Scientist: The target is a GIY-YIG domain-containing protein from a Dehalococcoidia bacterium, possibly just one domain of it. Its site spans several strands and nearby loops, and our binder is an 86-residue minibinder.

The target sequence is MARNVYVLLNFTRKERYYGTTEKPVRQRVKEQRSGGTIAIRHWNWARDDIRYRTLATGLPDSKAIEKAHKLESRKPPKGWKTIQTGGR

The starting binder is QSKAFKKVLKEVQASLAELRAEIRALAAKGKNAESAEKGFELVIDRSGELFDIVTKNISDKDEKTILKDMIWKIISAIGDLVDAMQ

Computed backbone of the complex, before any changes:
Amino acid sequence: MARNVYVLLNFTRKERYYGTTEKPVRQRVKEQRSGGTIAIRHWNWARDDIRYRTLATGLPDSKAIEKAHKLESRKPPKGWKTIQTGGR
Amino acid sequence: QSKAFKKVLKEVQASLAELRAEIRALAAKGKNAESAEKGFELVIDRSGELFDIVTKNISDKDEKTILKDMIWKIISAIGDLVDAMQ
Repeated sequence: MARNVYVLLNFTRKERYYGTTEKPVRQRVKEQRSGGTIAIRHWNWARDDIRYRTLATGLPDSKAIEKAHKLESRKPPKGWKTIQTGGR
Repeated sequence: QSKAFKKVLKEVQASLAELRAEIRALAAKGKNAESAEKGFELVIDRSGELFDIVTKNISDKDEKTILKDMIWKIISAIGDLVDAMQ
């Protein structure tokens, strides 16, 4: 299966979330905007400045999950937090 | 387009050009995980500063959307330079 890796950046809260998906990233983010992702349920998609970026496309499932896990463990920029459940 | 929009657009464009040059300078010093990490920090910090400038100085919703979307499009292209450093 082909799996993509992406990041959500919440500039209002200075929080980032790494995720993987088999869907086009823009479609997955649209679904997350509608709710249902527990790790970021405190985000206000209507008021927060949230942007996304694709980091890799078309990886095997294990490689995408490994990449997301590695990114999640990196030190965030000053003043930022990384949401720890995005490697799944 | 409002006077505020034109003024902010000029500031944003100048700041993005400066960021691009900073990222290229980082890449010229070495393409590795350390410089890529610094590059990502610069990209995130500058994006936040520019979004704040737009929010503080632009009251029209459509003008805000245009500027923020433009910033992020250019930021994403600069982010590709940072990705190439890894």

Colleague: The binder meets that site with its second and third helices. Every structure and outcome we discuss is computed rather than measured. Each mutant is compared with the incumbent, the best design up to that point.

Scientist: Binder W72, on helix 3, packs against target L9, F11 and R51 and hydrogen-bonds to the backbone of Y52. How does W72H stack up against the incumbent on predicted binding?

Colleague: Far behind it. No reliable bound arrangement emerges. Histidine is smaller and more polar, so it probably covers the hydrophobic L9 and F11 poorly.

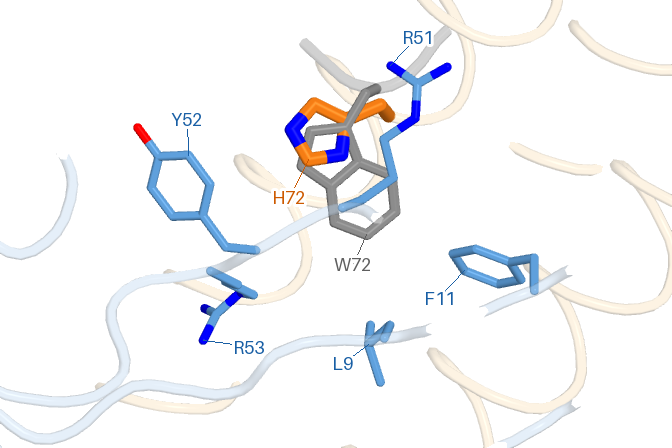
W72H beside target L9, F11, R51, Y52 and R53, with the old side chain gray, the new one orange and target residues blue. Dashes in these pictures mark polar contacts in a single prediction; the text goes by what most predictions agree on, which may be fewer bonds.

Scientist: True or false: W72Q, replacing that same tryptophan, would boost predicted affinity.

Colleague: False; it falls steeply, and the binder's placement is again uncertain. Glutamine can donate a hydrogen bond, but it lacks the broad, flat face this patch seems to need.

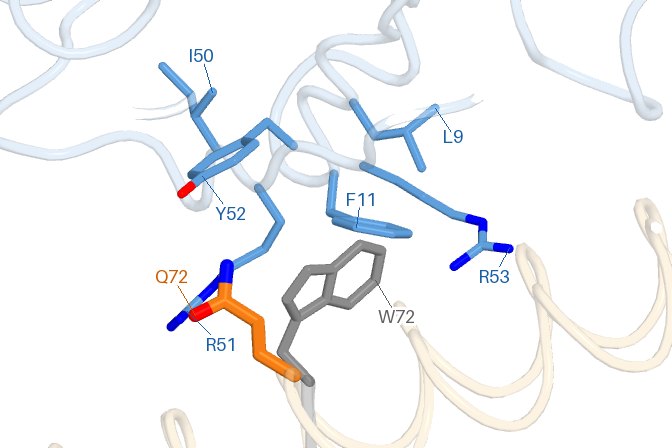
W72Q laid onto the earlier design's pose, with target L9, F11, I50, R51, Y52 and R53.

Scientist: Would W72F, putting a nonpolar ring there, make the binder better?

Colleague: Probably not; it looks worse. Phenylalanine packs on target L9, F11, R51 and Y52 but cannot make the hydrogen bond, and binder I44 loses touch with L9. The milder loss suggests that a hydrophobic ring does part of tryptophan's job.

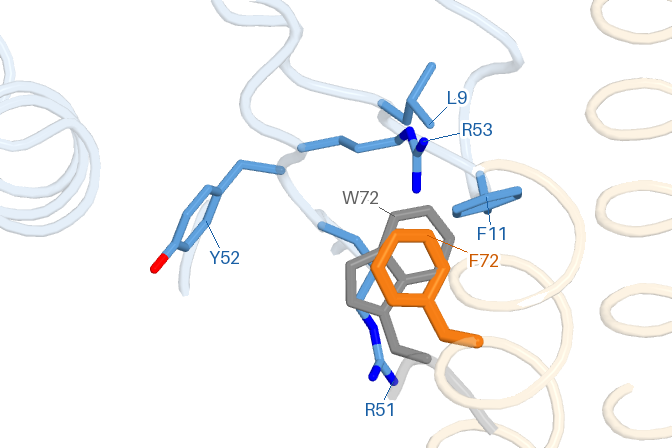
W72F with target L9, F11, R51, Y52 and R53.

Scientist: On helix 2, binder I44 contacts target L9, F11, P77 and W80, while binder F51 contacts target F11, D49 and R51. Is I44Y with F51R likely to gain or lose affinity?

Colleague: Likely to lose a great deal, with no trustworthy pose. Tyrosine may crowd its niche, and arginine may repel the target's R51, but the pair doesn't separate those effects.

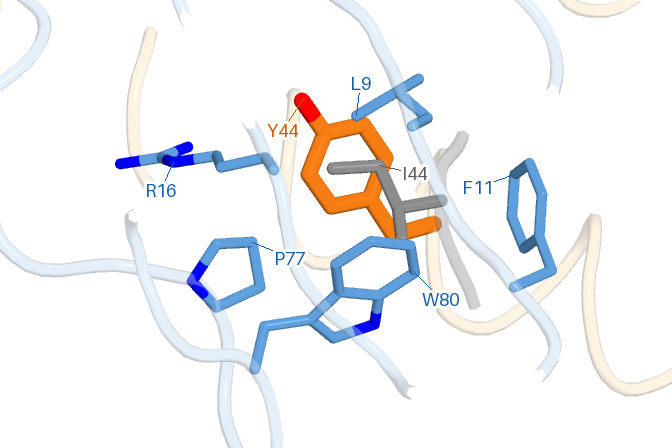
I44Y with target L9, F11, R16, P77 and W80.

Scientist: How does F51K alone compare, replacing the ring that lies against target F11, D49 and R51?

Colleague: It is predicted to trail badly, with no dependable docking. Lysine could in principle pair with target D49, but that apparently cannot make up for losing the aromatic packing.

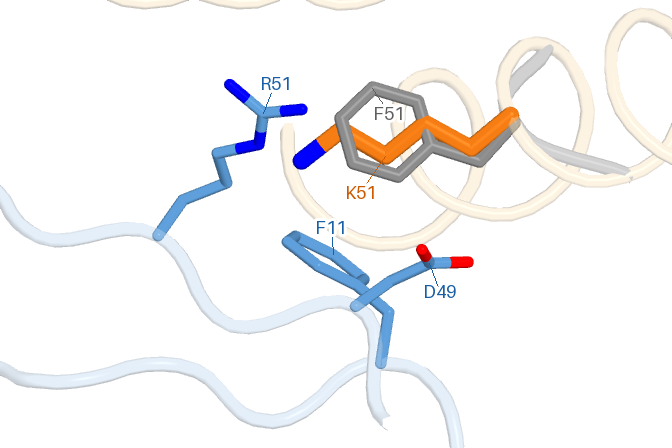
F51K laid onto the earlier design's pose, with target F11, D49 and R51.

Scientist: Also on helix 2, binder S47 packs on target F11, and binder T55 only grazes target D49. True or false: S47A with T55N would raise affinity.

Colleague: True, predicted affinity goes up, and this becomes the incumbent. A47 keeps the F11 contact, while N55 hydrogen-bonds to D49. Alanine suits both a helix and a nonpolar neighbor, and asparagine's amide suits a carboxylate, so either swap could contribute.

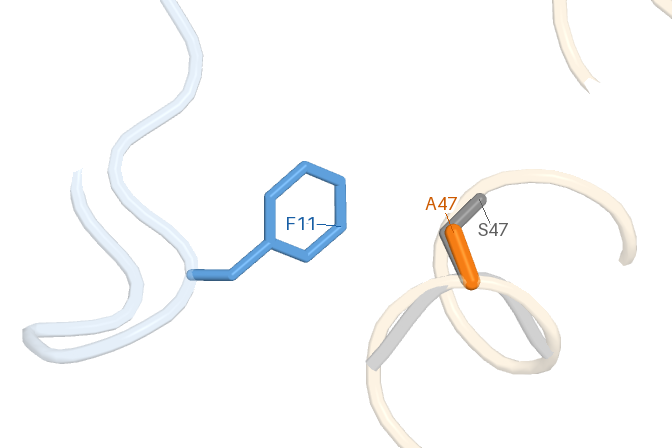
S47A with target F11.

Scientist: Binder K68, on helix 3, rests against target D49 and forms a salt bridge with it. Would K68E improve the binder?

Colleague: Probably not; it looks far worse, and the model finds no convincing complex. Reversing the charge presumably turns attraction to D49 into repulsion.

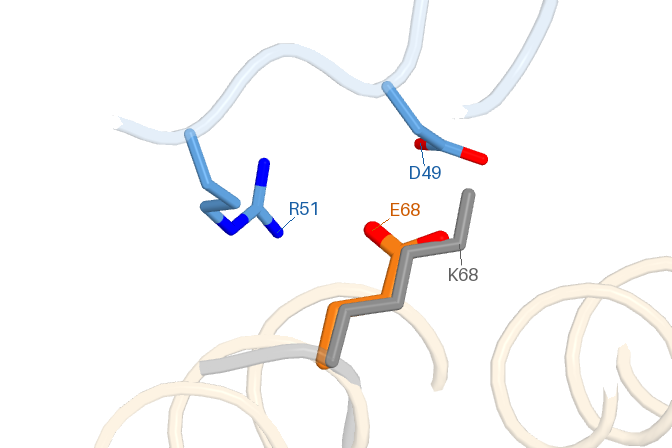
K68E laid onto the earlier design's pose, with target D49 and R51.

Scientist: Its neighbor D69 forms a salt bridge with target R51. Assess whether D69V is likely to gain or lose affinity.

Colleague: Likely to lose it. Valine makes no lasting target contact, and binder W72 loses its hydrogen bond to target Y52. The acid may help position R51, against which the tryptophan packs.

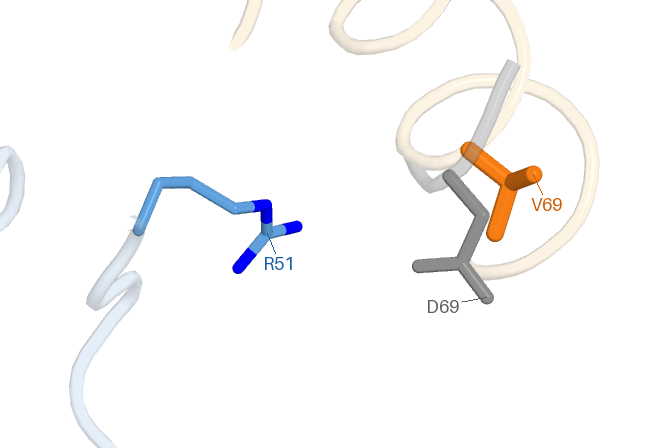
D69V with target R51.

Scientist: In the incumbent, I44 touches target L9, P77 and W80. How does I44M stack up?

Colleague: Roughly level in predicted binding, so isoleucine stays. Methionine touches L9, F11 and W80, trading one contact for another. A flexible hydrophobic chain of similar size seems to serve equally well.

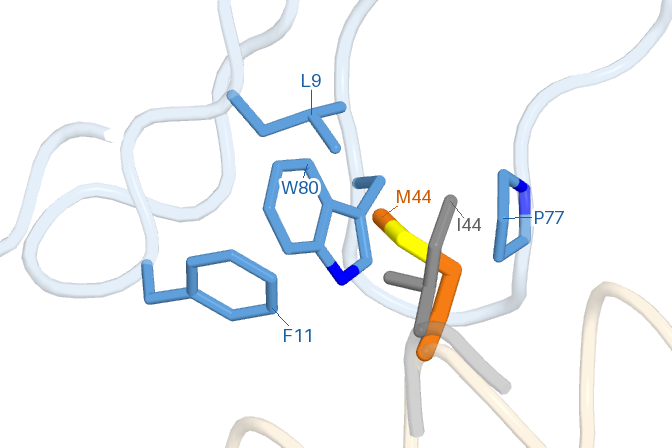
I44M with target L9, F11, P77 and W80.

Scientist: True or false: K68Q, a neutral replacement for the lysine paired with target D49, would boost affinity.

Colleague: False; computed affinity drops sharply. Glutamine merely brushes target D49 and R51, and binder N55 loses its bond to D49. Since removing the charge is costly even without reversing it, the salt bridge itself appears important.

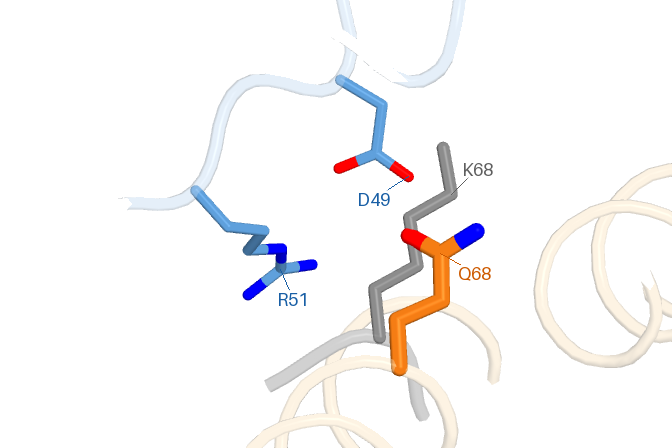
K68Q with target D49 and R51.

Scientist: Would I44H, at the position facing target L9, P77 and W80, make a better binder?

Colleague: Probably not; it looks worse. Histidine keeps L9 and P77 but misses W80. A polar ring seems less suited to this greasy niche than isoleucine or methionine.

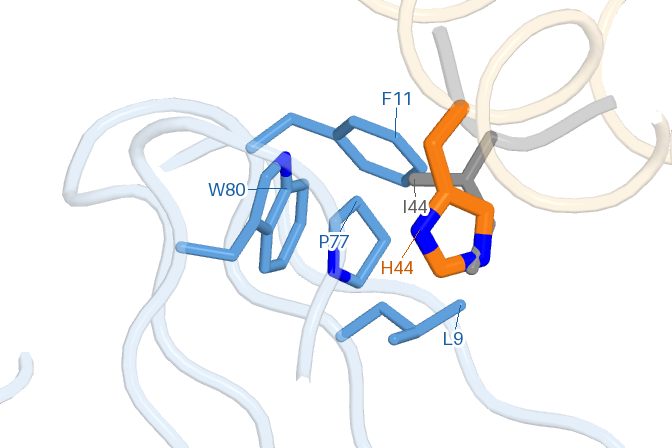
I44H with target L9, F11, P77 and W80.

Scientist: Take K68F with W72L, changing the lysine paired with target D49 and the tryptophan over L9, F11 and R51. Is a gain or a loss likely?

Colleague: A large predicted loss, leaving no credible pose. The salt bridge and the broad ring go together, so the blame can't be divided.

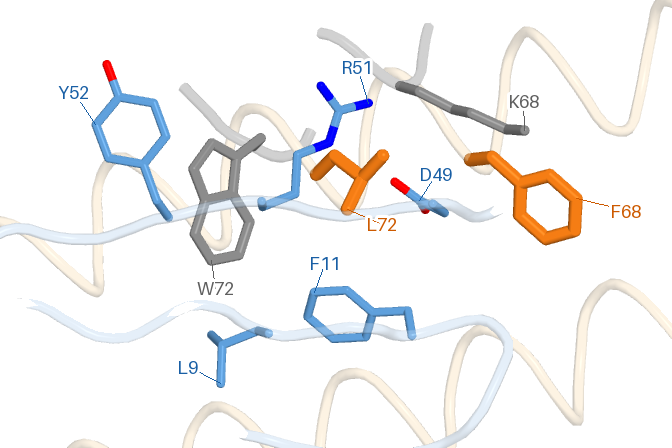
W72L and K68F with target L9, F11, D49, R51 and Y52.

Scientist: Binder N55 hydrogen-bonds to target D49, and W72 covers L9, F11 and R51 while bonding to Y52. How does N55T with W72F compare with the incumbent?

Colleague: Far behind it in the predictions. T55 has no stable target contact, while F72 packs on L9, F11, R51, Y52 and R53. Binder F51 gains contact with D49, but binder S76 loses its backbone hydrogen bond to R53. W72F alone cost less in the earlier design, which hints that N55 helps, though the backgrounds differ.

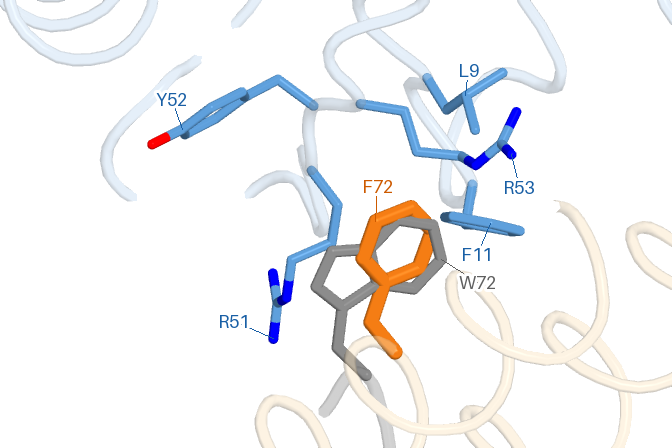
W72F with target L9, F11, R51, Y52 and R53.

Scientist: True or false: I44W with W72Y would raise affinity. The isoleucine contacts target L9, P77 and W80, and the tryptophan L9, F11, R51 and Y52.

Colleague: False; modelled affinity falls a long way. W44 touches L9, R16 and P77 but not W80. Y72 keeps F11, R51 and the bond to Y52 but misses L9, and binder F51 loses target R51. Either swap could disturb the packing, and keeping the hydrogen bond isn't enough.

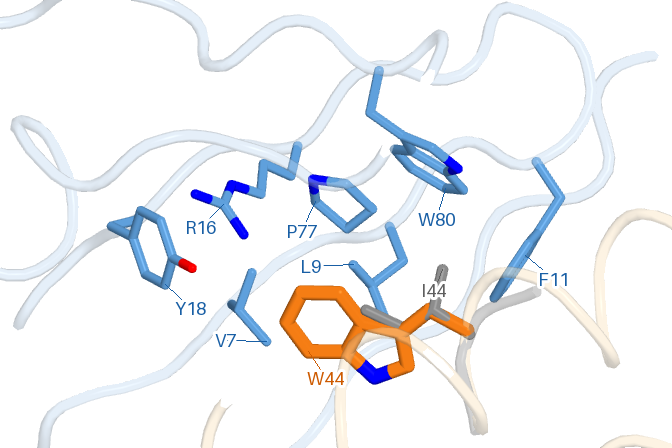
I44W with target V7, L9, F11, R16, Y18, P77 and W80.

Scientist: Binder E41, on helix 2, lies against target P77. Would E41N make the binder better?

Colleague: Probably, yes, and it becomes the incumbent. Asparagine still packs on P77, so the contacts don't explain the gain. A shorter, neutral amide may sit more comfortably beside the loop's backbone.

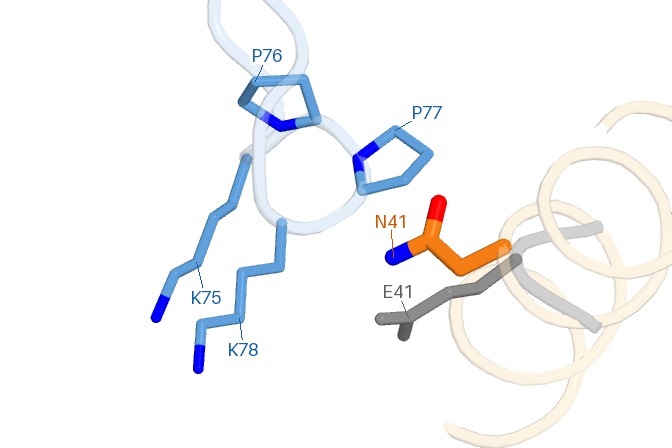
E41N with target K75, P76, P77 and K78.

Scientist: One turn along, binder D45 makes only glancing contact with target P77. Assess whether D45E is likely to gain or lose affinity.

Colleague: Likely to gain, so it is carried forward. Glutamate packs on target P77 and K78 and hydrogen-bonds to the K78 backbone, probably thanks to its extra reach. Binder F51 gains contact with D49. Meanwhile, binder W72 loses its Y52 bond and its contact with R53, and binder Q86 loses a bond to R74, so those appear dispensable here.

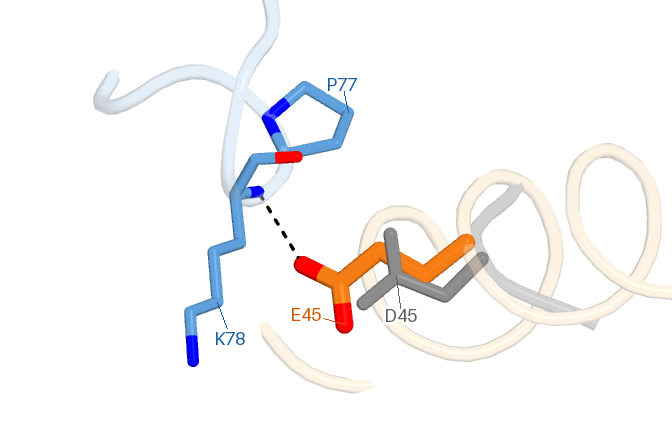
D45E with target P77 and K78.

Scientist: Binder W72 now just packs on target L9, F11 and R51. How does W72L alone stack up?

Colleague: It is predicted to fall far behind. Leucine reaches only R51. Binder I44 loses target F11, and binder F51 and D69 both lose target R51, which a new salt bridge from binder D52 to target K14 doesn't offset. Hydrophobicity alone seems insufficient without tryptophan's breadth.

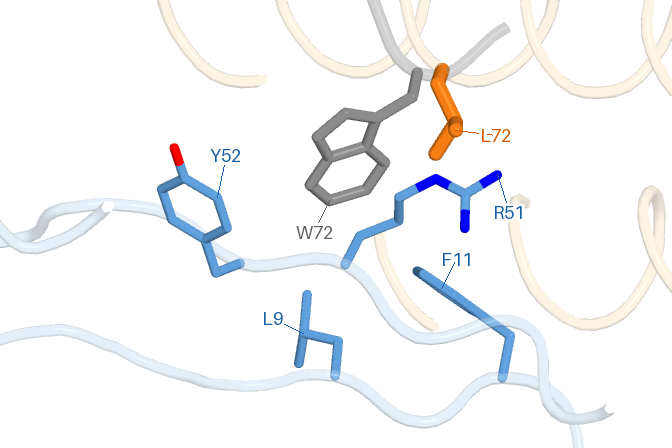
W72L with target L9, F11, R51 and Y52.

Scientist: Binder E37, on helix 2, packs and forms a salt bridge with target R74, and hydrogen-bonds to the K75 backbone. True or false: E37A would boost affinity.

Colleague: False; predicted affinity stays level, and E37 remains. Alanine still touches R74 but makes neither polar link. Perhaps water competes for those links, leaving them little net value.

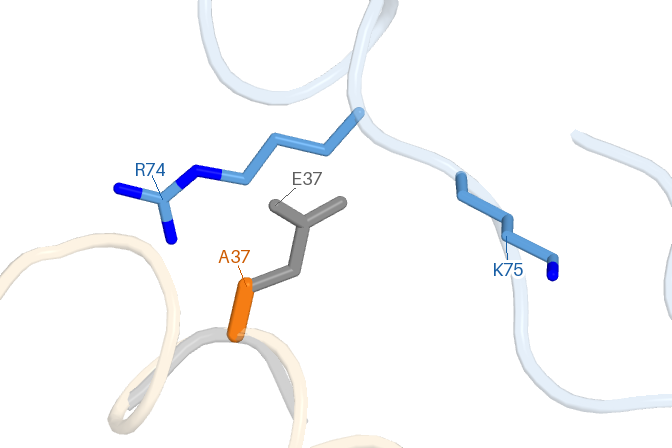
E37A with target R74 and K75.

Scientist: Binder Q1, at the chain's start, has no persistent target contact. Would Q1H improve things?

Colleague: Probably not; it looks unchanged, so the incumbent stands. Histidine makes no steady contact either, as expected away from the interface.

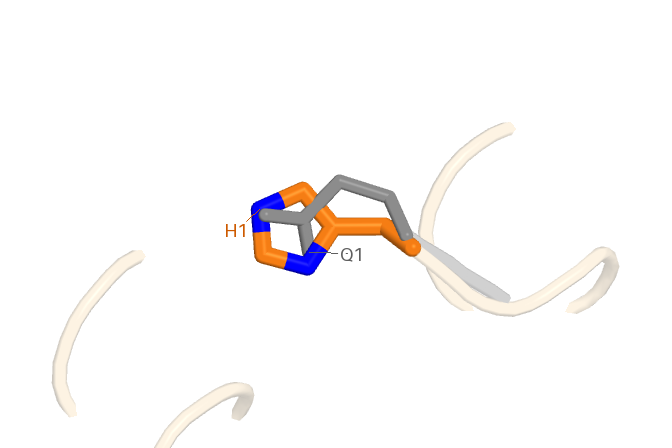
Q1H, with no target residue close enough to be drawn.

Scientist: Which design is best overall?

Colleague: The one carrying E41N, D45E, S47A and T55N. It is predicted to bind far better than the start, with a confidently modelled interface in which N41 also hydrogen-bonds to the backbone of target K75 and P76.

Its sequence is QSKAFKKVLKEVQASLAELRAEIRALAAKGKNAESAEKGFNLVIERAGELFDIVNKNISDKDEKTILKDMIWKIISAIGDLVDAMQ

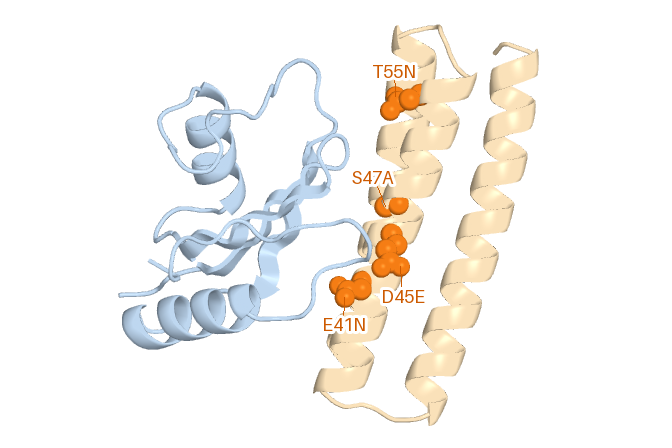
The whole final complex, with the target pale blue, the binder pale orange and side chains that differ from the start as orange spheres.

Scientist: What does this target want from a binder?

Colleague: The predictions favor hydrophobic cover over target L9 and F11: tryptophan at binder position 72, phenylalanine at 51, and isoleucine or methionine at 44. They also favor complementary charges, with binder K68 facing target D49 and binder D69 facing target R51. Binder D80 and D83 pair with target R53, though no swap tests them.

Along the target's P77 loop, the predictions favor asparagine at binder 41 and the longer glutamate at 45. Binder A47 and N55 are favored as a pair, while positions 1 and 37 look tolerant. They argue against shrinking W72, putting a positive charge at 51 or a polar ring at 44, and removing the charge at 68 or 69.